Mutating a minibinder against a Methanomicrobia DUF4143 protein

The target is a DUF4143 domain-containing protein from Methanomicrobia, possibly just one domain of it. The site is a mostly helical surface, with many hydrophobic side chains, some polar ones and several adjoining loops.

Target sequence: MRYLEDTYLVFHLDRFSFKQREQIKSPKKVYAVDTGMVNALAFTFSENIGKLMENTVAVELLRQRSGSGSRLELYYWKDQQHREVDFVIKEGADVARLIQACYDIDDPKTKERELKSLVRAAGELDCRDLLVITWDWECDEEFKGGDIRFVPLWQWLQG

The starting binder, a helical protein of 63 residues: MSVKEIKEIAKELVKQGKSAEEIAEIGMKLIEESGLDKFDALIMKFIFALSMFRKLEEREKNQ

A model of the two together, with the target as the first chain:
């Protein structure tokens, strides 16, 4: 990975904040958008499957932003209790969608953590479009007052 | 080239008993030679990697 940093072919994702100075000071998440980096990632251990899935979602969102003429803005959300939502889709003044990429959705502890974070972000950002991208699970579920759609990655990539 | 085709290629290569390194090399080369644009190629490479690792995990559990 350090060898590949010299290509400068990564996508940096900013933290969502209503205050610009807080956004600038926050760490950025980093996703691979270079084909050589993807080749290297294919040789990683199986514990990277969740990161591979999250990166797949990031690449597709970057493609959608590029096609939008800068209408869409992309962020991650994290609060002071370190609850996290992977992707925040902002369209103009509105947060249009919140997205979790979750490979291990069948683990109850993982699912609960992901959904709690998602619903907390939904309340803070006044967003009602809550999506969990899974490997192959399709479901609609209410969780703590939020209506959450689970969509398999393959379906989501098809539109 | 489609997501469905990429998943099927990964499944077939795993079924043939190839190593993870062989499968990745074959699949990534096929994607590179496919003429896809940058984003489509990146997405297909990630889909291929996800598919191969899932199928390799399934093969290991069935042994």
């Amino acid at each position: 990975m350090r060898y590949l940093e010299d290509t400068y072919l990564v996508f940096h994702l900013d933290r969502f904040s209503f205050k610009q100075r807080e956004q600038i000071k926050s760490p950025k998440k980093v996703y691979a958008v270079d084909t050589g980096m993807v080749n290297a990632l294919a040789f990683t251990f199986s514990e990277n499957i969740g990161k591979l899935m999250e990166n797949t979602v990031a690449v597709e969102l970057l493609r959608q932003r590029s096609g939008s003429g800068s209408r869409l803005e992309l962020y991650y959300w994290k609060d002071q209790q370190h609850r996290e939502v992977d992707f925040v889709i902002k369209e103009g003044a509105d947060v249009a969608r919140l997205i979790q990429a979750c490979y291990d959705i069948d683990d109850p502890k993982t699912k609960e953590r992901e959904l709690k974070s998602l619903v907390r972000a939904a309340g803070e950002l006044d967003c009602r479009d809550l999506l969990v991208i899974t490997w192959d699970w399709e479901c609609d579920e209410e969780f703590k007052g939020g209506d959450i759609r689970f969509v398999p990655l393959w379906q989501w990539l098809q539109g | 080239m489609s997501v469905k085709e990429i998943k099927e290629i990964a499944k077939e290569l795993v079924k043939q008993g190839k190593s993870a390194e062989e499968i990745a090399e074959i699949g990534m080369k096929l994607i590179e030679e496919s003429g896809l644009d940058k984003f489509d190629a990146l997405i297909m490479k990630f889909i291929f990697a996800l598919s191969m690792f899932r199928k390799l995990e399934e093969r290991e559990k069935n042994q």

Every structure here is computed, and every verdict on binding comes from a prediction rather than a measurement. Each mutant is made from the parent sequence, meaning the best design so far, and all mutations are in the binder.

Lys7→Phe changes a lysine in helix 1 that rests against the target's Trp154. Relative to the parent sequence, it makes a poorer predicted binder. The mutant cannot be placed reliably on the target, so there are no new contacts to explain why.

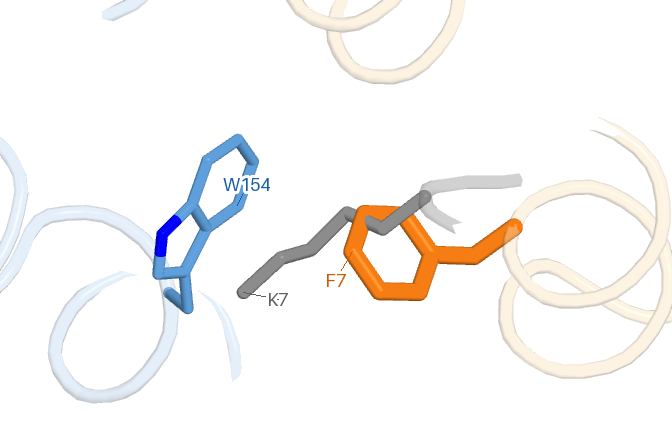
Lys7→Phe overlaid on the parent's pose near target Trp154, with the old side chain gray, the new one orange and target residues blue. Throughout, dashed lines are the polar contacts of just the one model drawn; the text follows the consensus of the predictions, so the two can differ.

Phe53→Thr removes a ring in helix 3 that touches target Ala42, Ile49 and Leu52. Predicted binding is preserved. Threonine keeps only Ile49, while binder Phe46 picks up target Ala32 and binder Arg54 picks up Ile49, which may offset the loss. The parent stays unchanged.

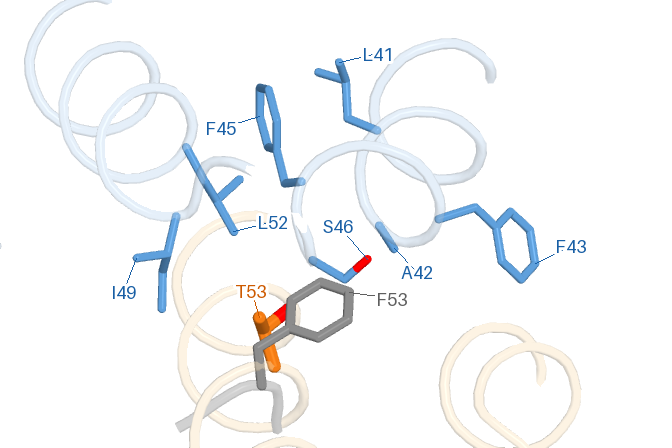
Phe53→Thr among target Ala42, Phe43, Ile49 and Leu52.

Lys38→Arg alters a residue that just grazes target Val33. What this does to modelled binding is leave it as is. Arginine lies against target Tyr8 and hydrogen bonds to the backbone of Tyr8 and Val33, perhaps gaining no more than it costs to shed water and fix a flexible side chain. It is not kept.

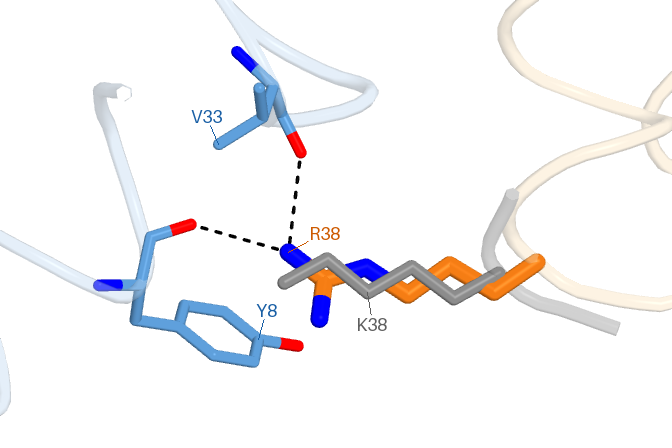
Lys38→Arg beside target Tyr8 and Val33.

Ala24→Met lengthens a helix 2 side chain that touches target Phe43. Engineered into the parent sequence, it tightens predicted binding. Methionine reaches target Asn39 as well as Phe43, and binder Ala20 and Phe53 now meet Phe43 too. Better burial of that ring probably outweighs the losses: binder Met28 and Lys45 let go of Asn39, and Phe53 leaves target Leu52. Met24 is carried forward.

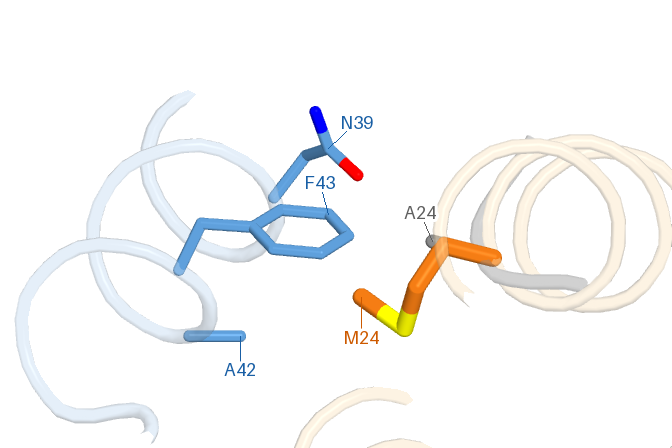
Ala24→Met with target Asn39, Ala42 and Phe43.

Ile43→Tyr replaces a helix 3 residue seated against target Val59, Glu60 and Leu157. After this mutation, the binder is predicted to hold on far more loosely than the parent does. Tyrosine keeps Val59, hydrogen bonds to Glu60 and reaches target Arg63, but leaves Leu157, while binder Ile47 loses target Leu153. The ring is likely too bulky for this hydrophobic spot.

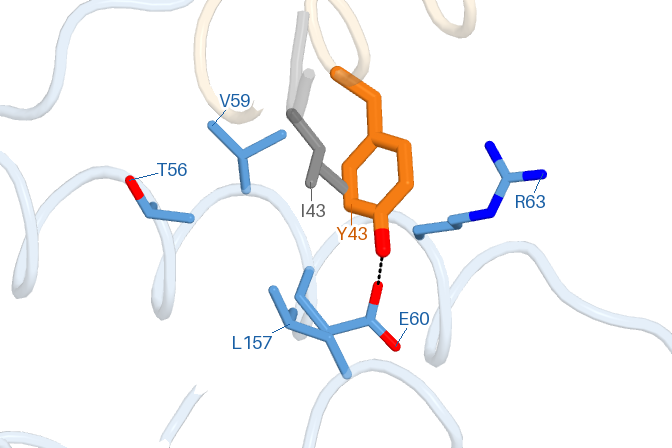
Ile43→Tyr among target Val59, Glu60, Arg63 and Leu157.

Leu42→Ile moves the branch point of a helix 3 side chain touching target Val33, Thr35 and Val59. Compared with the parent, this makes a better predicted binder. Isoleucine keeps those neighbors and adds target Asp34, and binder Lys38 gains a hydrogen bond to the backbone of target Tyr8. The two residues are isomers, so shape is the likely reason. Ile42 joins Met24 in the parent sequence.

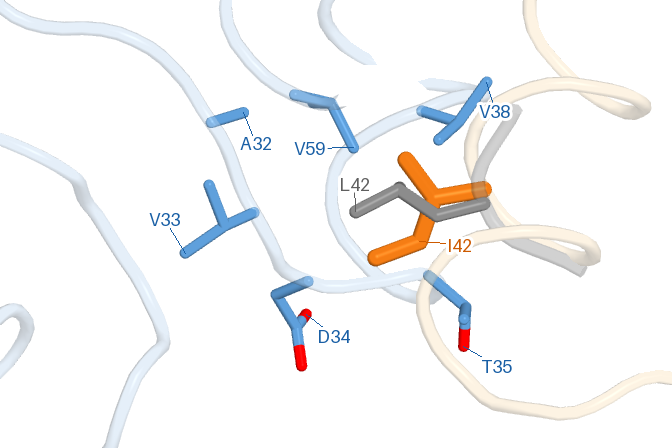
Leu42→Ile with target Val33, Asp34, Thr35 and Val59.

Ile43→Tyr comes up again in this new parent, where the isoleucine touches target Thr56, Val59, Glu60 and Leu157. Computed binding is severely impaired. No dependable pose emerges this time, so contacts cannot be read, but the result agrees with a poor fit for tyrosine.

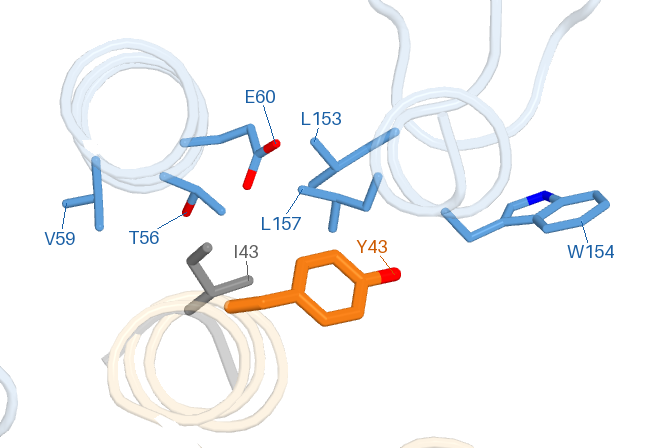
Ile43→Tyr overlaid on the parent's pose, near target Thr56, Val59, Glu60 and Leu157.

Phe53→Ile swaps out a ring that now touches target Ala42, Phe43, Ser46 and Ile49. Its predicted effect is to weaken binding. Isoleucine retains only Ser46 and Ile49, and binder Lys38 loses its hydrogen bond. Threonine is tolerated here in the starting design, so the ring may matter more once it helps Met24 cover Phe43, although the replacements differ as well as the parents.

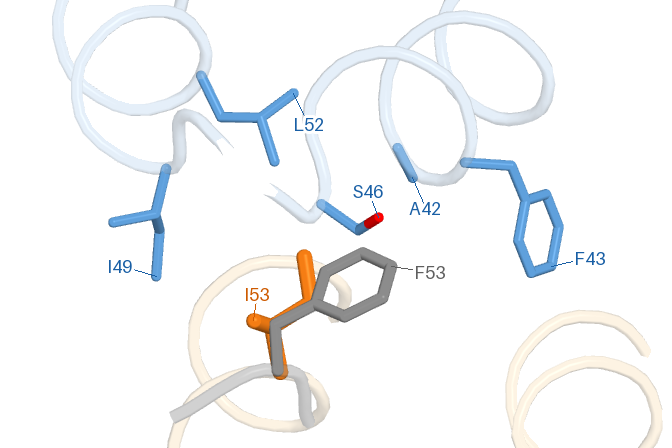
Phe53→Ile beside target Ala42, Phe43, Ser46 and Ile49.

Phe46→Asp puts a charge in the middle of helix 3, where the ring contacts target Val38, Leu41, Leu52, Asn55 and Thr56. Built into the parent, it loosens modelled binding. Aspartate hydrogen bonds to Asn55 and Thr56 but no longer reaches Val38 or Leu41, and binder Glu21 loses target Phe43. The new bonds probably cannot repay the lost packing and the burial of a carboxylate.

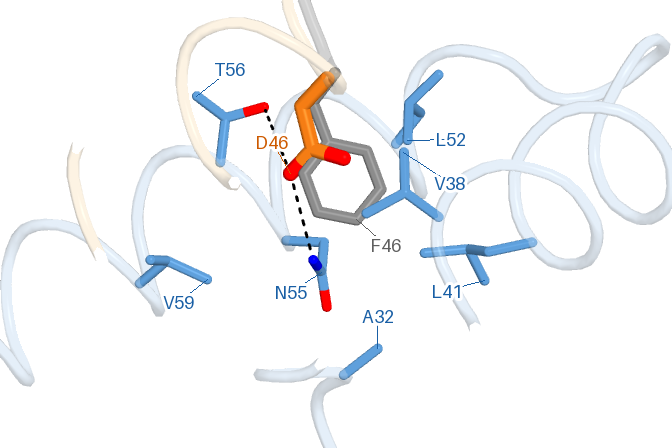
Phe46→Asp among target Val38, Leu41, Leu52, Asn55 and Thr56.

Lys29→Arg changes a helix 2 residue with no lasting contact with the target. Afterward, the binder is expected to hold on about as tightly as the parent does. Arginine finds no stable partner either and carries the same charge, which likely explains the tie. Lys29 stays.

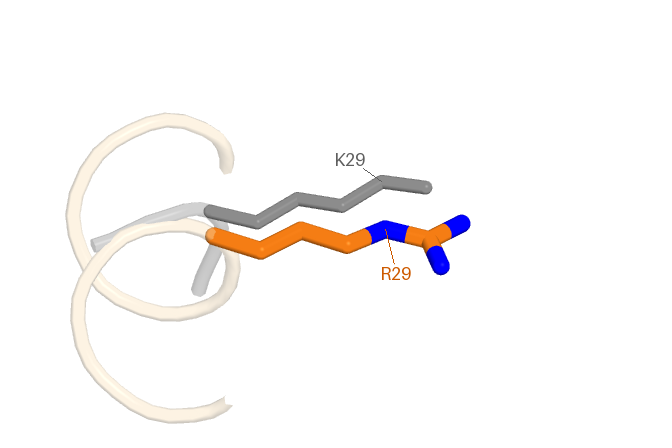
Lys29→Arg, with no target residue near enough to draw.

Phe39→Trp enlarges a helix 3 ring lying on target Val59, Leu62 and Arg63. Relative to the parent, it gives an equivalent predicted binder. Tryptophan covers the same residues, while binder Lys38 loses its hydrogen bond. The extra ring area seems to find nothing more to bury, and Phe39 stays.

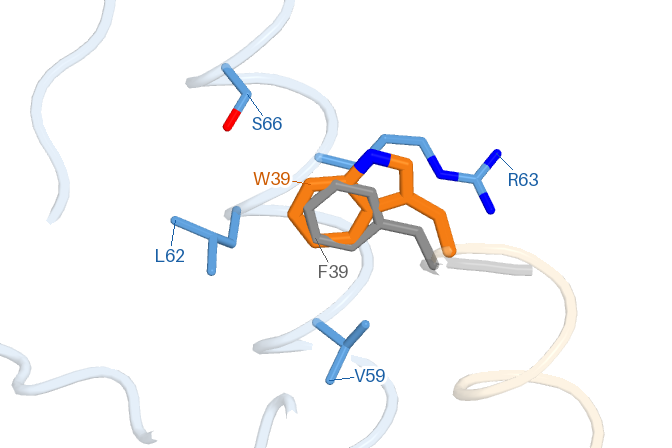
Phe39→Trp against target Val59, Leu62 and Arg63.

Lys38→Thr shortens the side chain that bonds to the backbone of target Tyr8 and leans on Val33. Binding is preserved in the prediction. Threonine makes no consistent target contact and is not adopted. Together with the arginine mutant, this suggests that hydrogen bonds from position 38 contribute little.

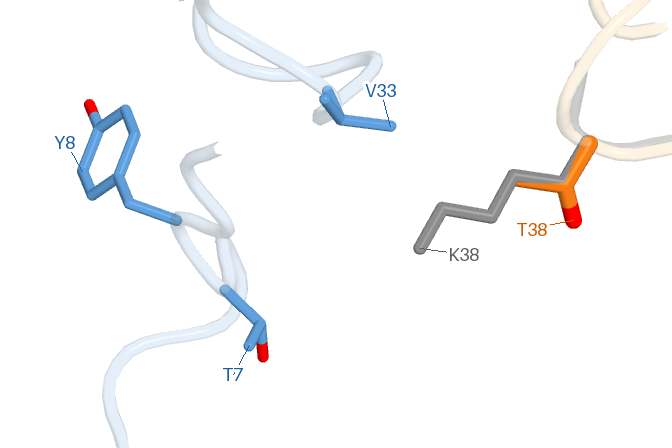
Lys38→Thr near target Thr7, Tyr8 and Val33.

Ile42→Thr introduces a hydroxyl where isoleucine touches target Val33, Asp34, Thr35 and Val59. This leaves computed binding as it is. Threonine still contacts Thr35 and Val59 and hydrogen bonds to the backbone of Val33 and Thr35. Binder Lys45 also bonds to the Thr35 backbone, while Lys38 releases target Tyr8. Threonine and isoleucine both branch at the beta carbon, unlike leucine, so that shape may be what counts, with polar bonds replacing some packing. Ile42 remains.

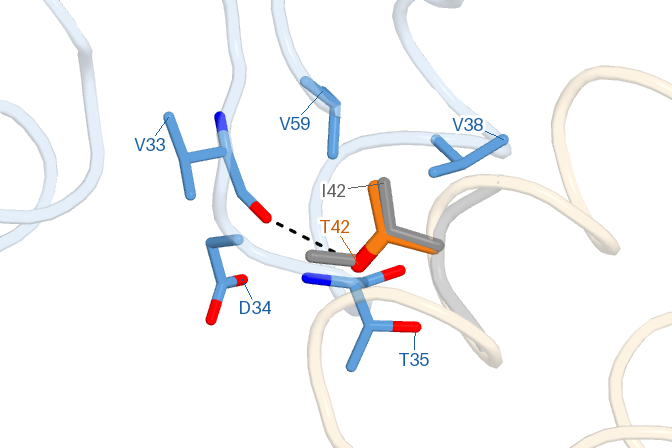
Ile42→Thr with target Val33, Asp34, Thr35 and Val59.

Met24→Ile puts a branched residue where methionine spans target Asn39 and Phe43. Introduced into the parent, it greatly loosens predicted binding. Isoleucine touches target Ala42 and Phe43 but misses Asn39, and binder Ala20 and Phe53 both lose Phe43. The cluster around that ring appears to benefit from methionine's length and flexibility.

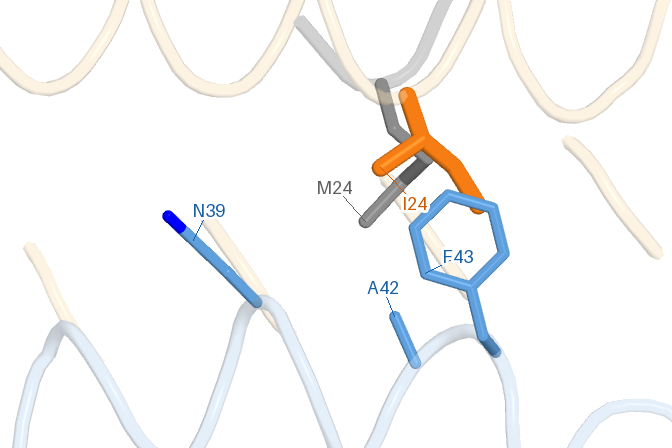
Met24→Ile beside target Asn39, Ala42 and Phe43.

Ala20→Leu enlarges another helix 2 neighbor of target Phe43. With it, the modelled binder holds on more loosely than the parent does. Leucine still touches Phe43, but binder Phe53 no longer does, so the added bulk may disturb how the ring is shared.

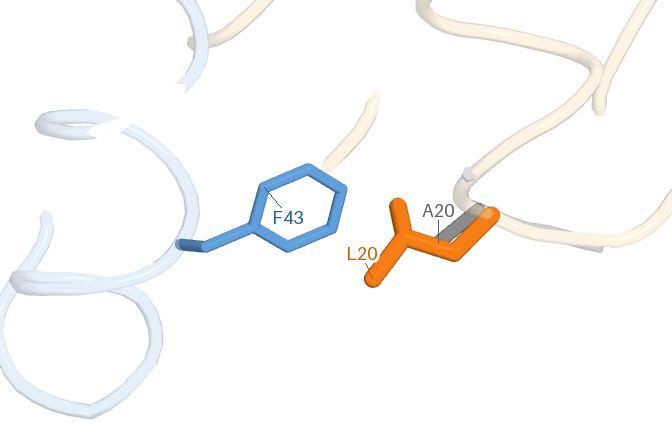
Ala20→Leu next to target Phe43.

Lys45→Phe replaces a helix 3 lysine resting on target Val38. The result is a binder predicted to be equivalent to the parent. The ring contacts target Thr35, Val38 and Asn39, but binder Met24 loses Asn39, Ile42 loses Thr35 and Lys38 loses its hydrogen bond. It seems mainly to take over surface its neighbors already cover, and it is not kept.

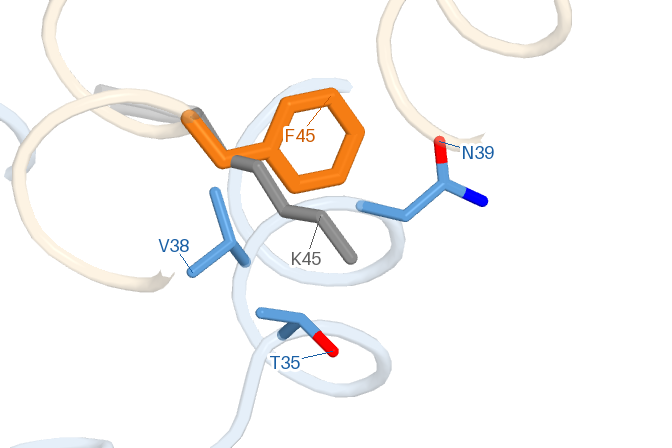
Lys45→Phe with target Thr35, Val38 and Asn39.

Ala49→Phe adds a ring in helix 3 where alanine only brushes target Ala42. Predicted binding is greatly impaired. The ring meets target Val38, and binder Met28 and Phe46 gain target Asn39 and Phe45, respectively. However, binder Ala20 loses target Phe43, Met24 loses Asn39 and Ile42 loses Thr35. The ring probably acts as a wedge that shifts the surrounding interface.

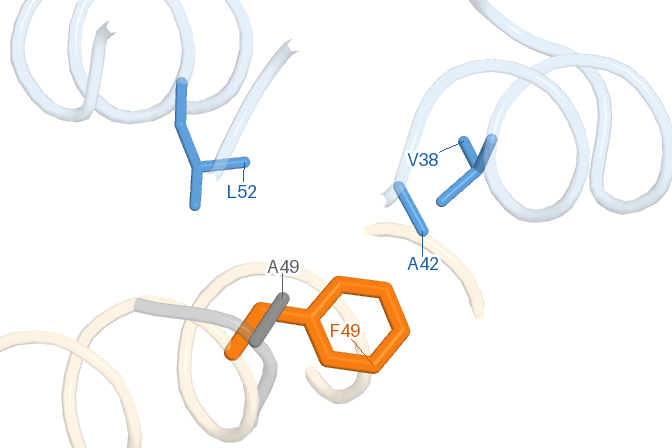
Ala49→Phe among target Val38, Ala42 and Leu52.

The best design overall is Ala24→Met + Leu42→Ile. It is predicted to bind far better than the starting binder, and its interface is modelled with confidence.

Final sequence: MSVKEIKEIAKELVKQGKSAEEIMEIGMKLIEESGLDKFDAIIMKFIFALSMFRKLEEREKNQ

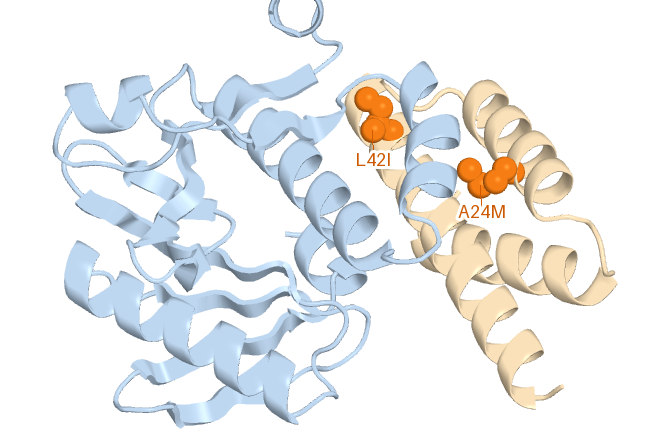
The final complex, with the target pale blue, the binder pale orange and the Met24 and Ile42 side chains as orange spheres.

The predictions favor a binder that lays a hydrophobic face of helix 3 along the site. That means an aromatic residue at 39 over target Val59, Leu62 and Arg63, a beta-branched isoleucine or threonine at 42 beside target Val33 and Thr35, isoleucine at 43 reaching target Leu157, and phenylalanine at 46 against target Val38, Leu41 and Leu52. Binder Ile47 and Leu50 continue this face, and Arg54 hydrogen bonds to target Tyr103 and forms a salt bridge with Asp136, though no mutant tests those positions.

They also favor surrounding target Phe43 with a small alanine at binder position 20, a long, flexible methionine at 24 and phenylalanine at 53. Positions 29, 38 and 45 tolerate the changes tried without benefiting from them. The things to avoid, by these predictions, are bulk at 20 and 49, tyrosine at 43, aspartate at 46, isoleucine at 24 or 53, and phenylalanine at 7. Across these mutants, well-fitted hydrophobic packing appears to do more for predicted binding than extra hydrogen bonds or larger side chains alone.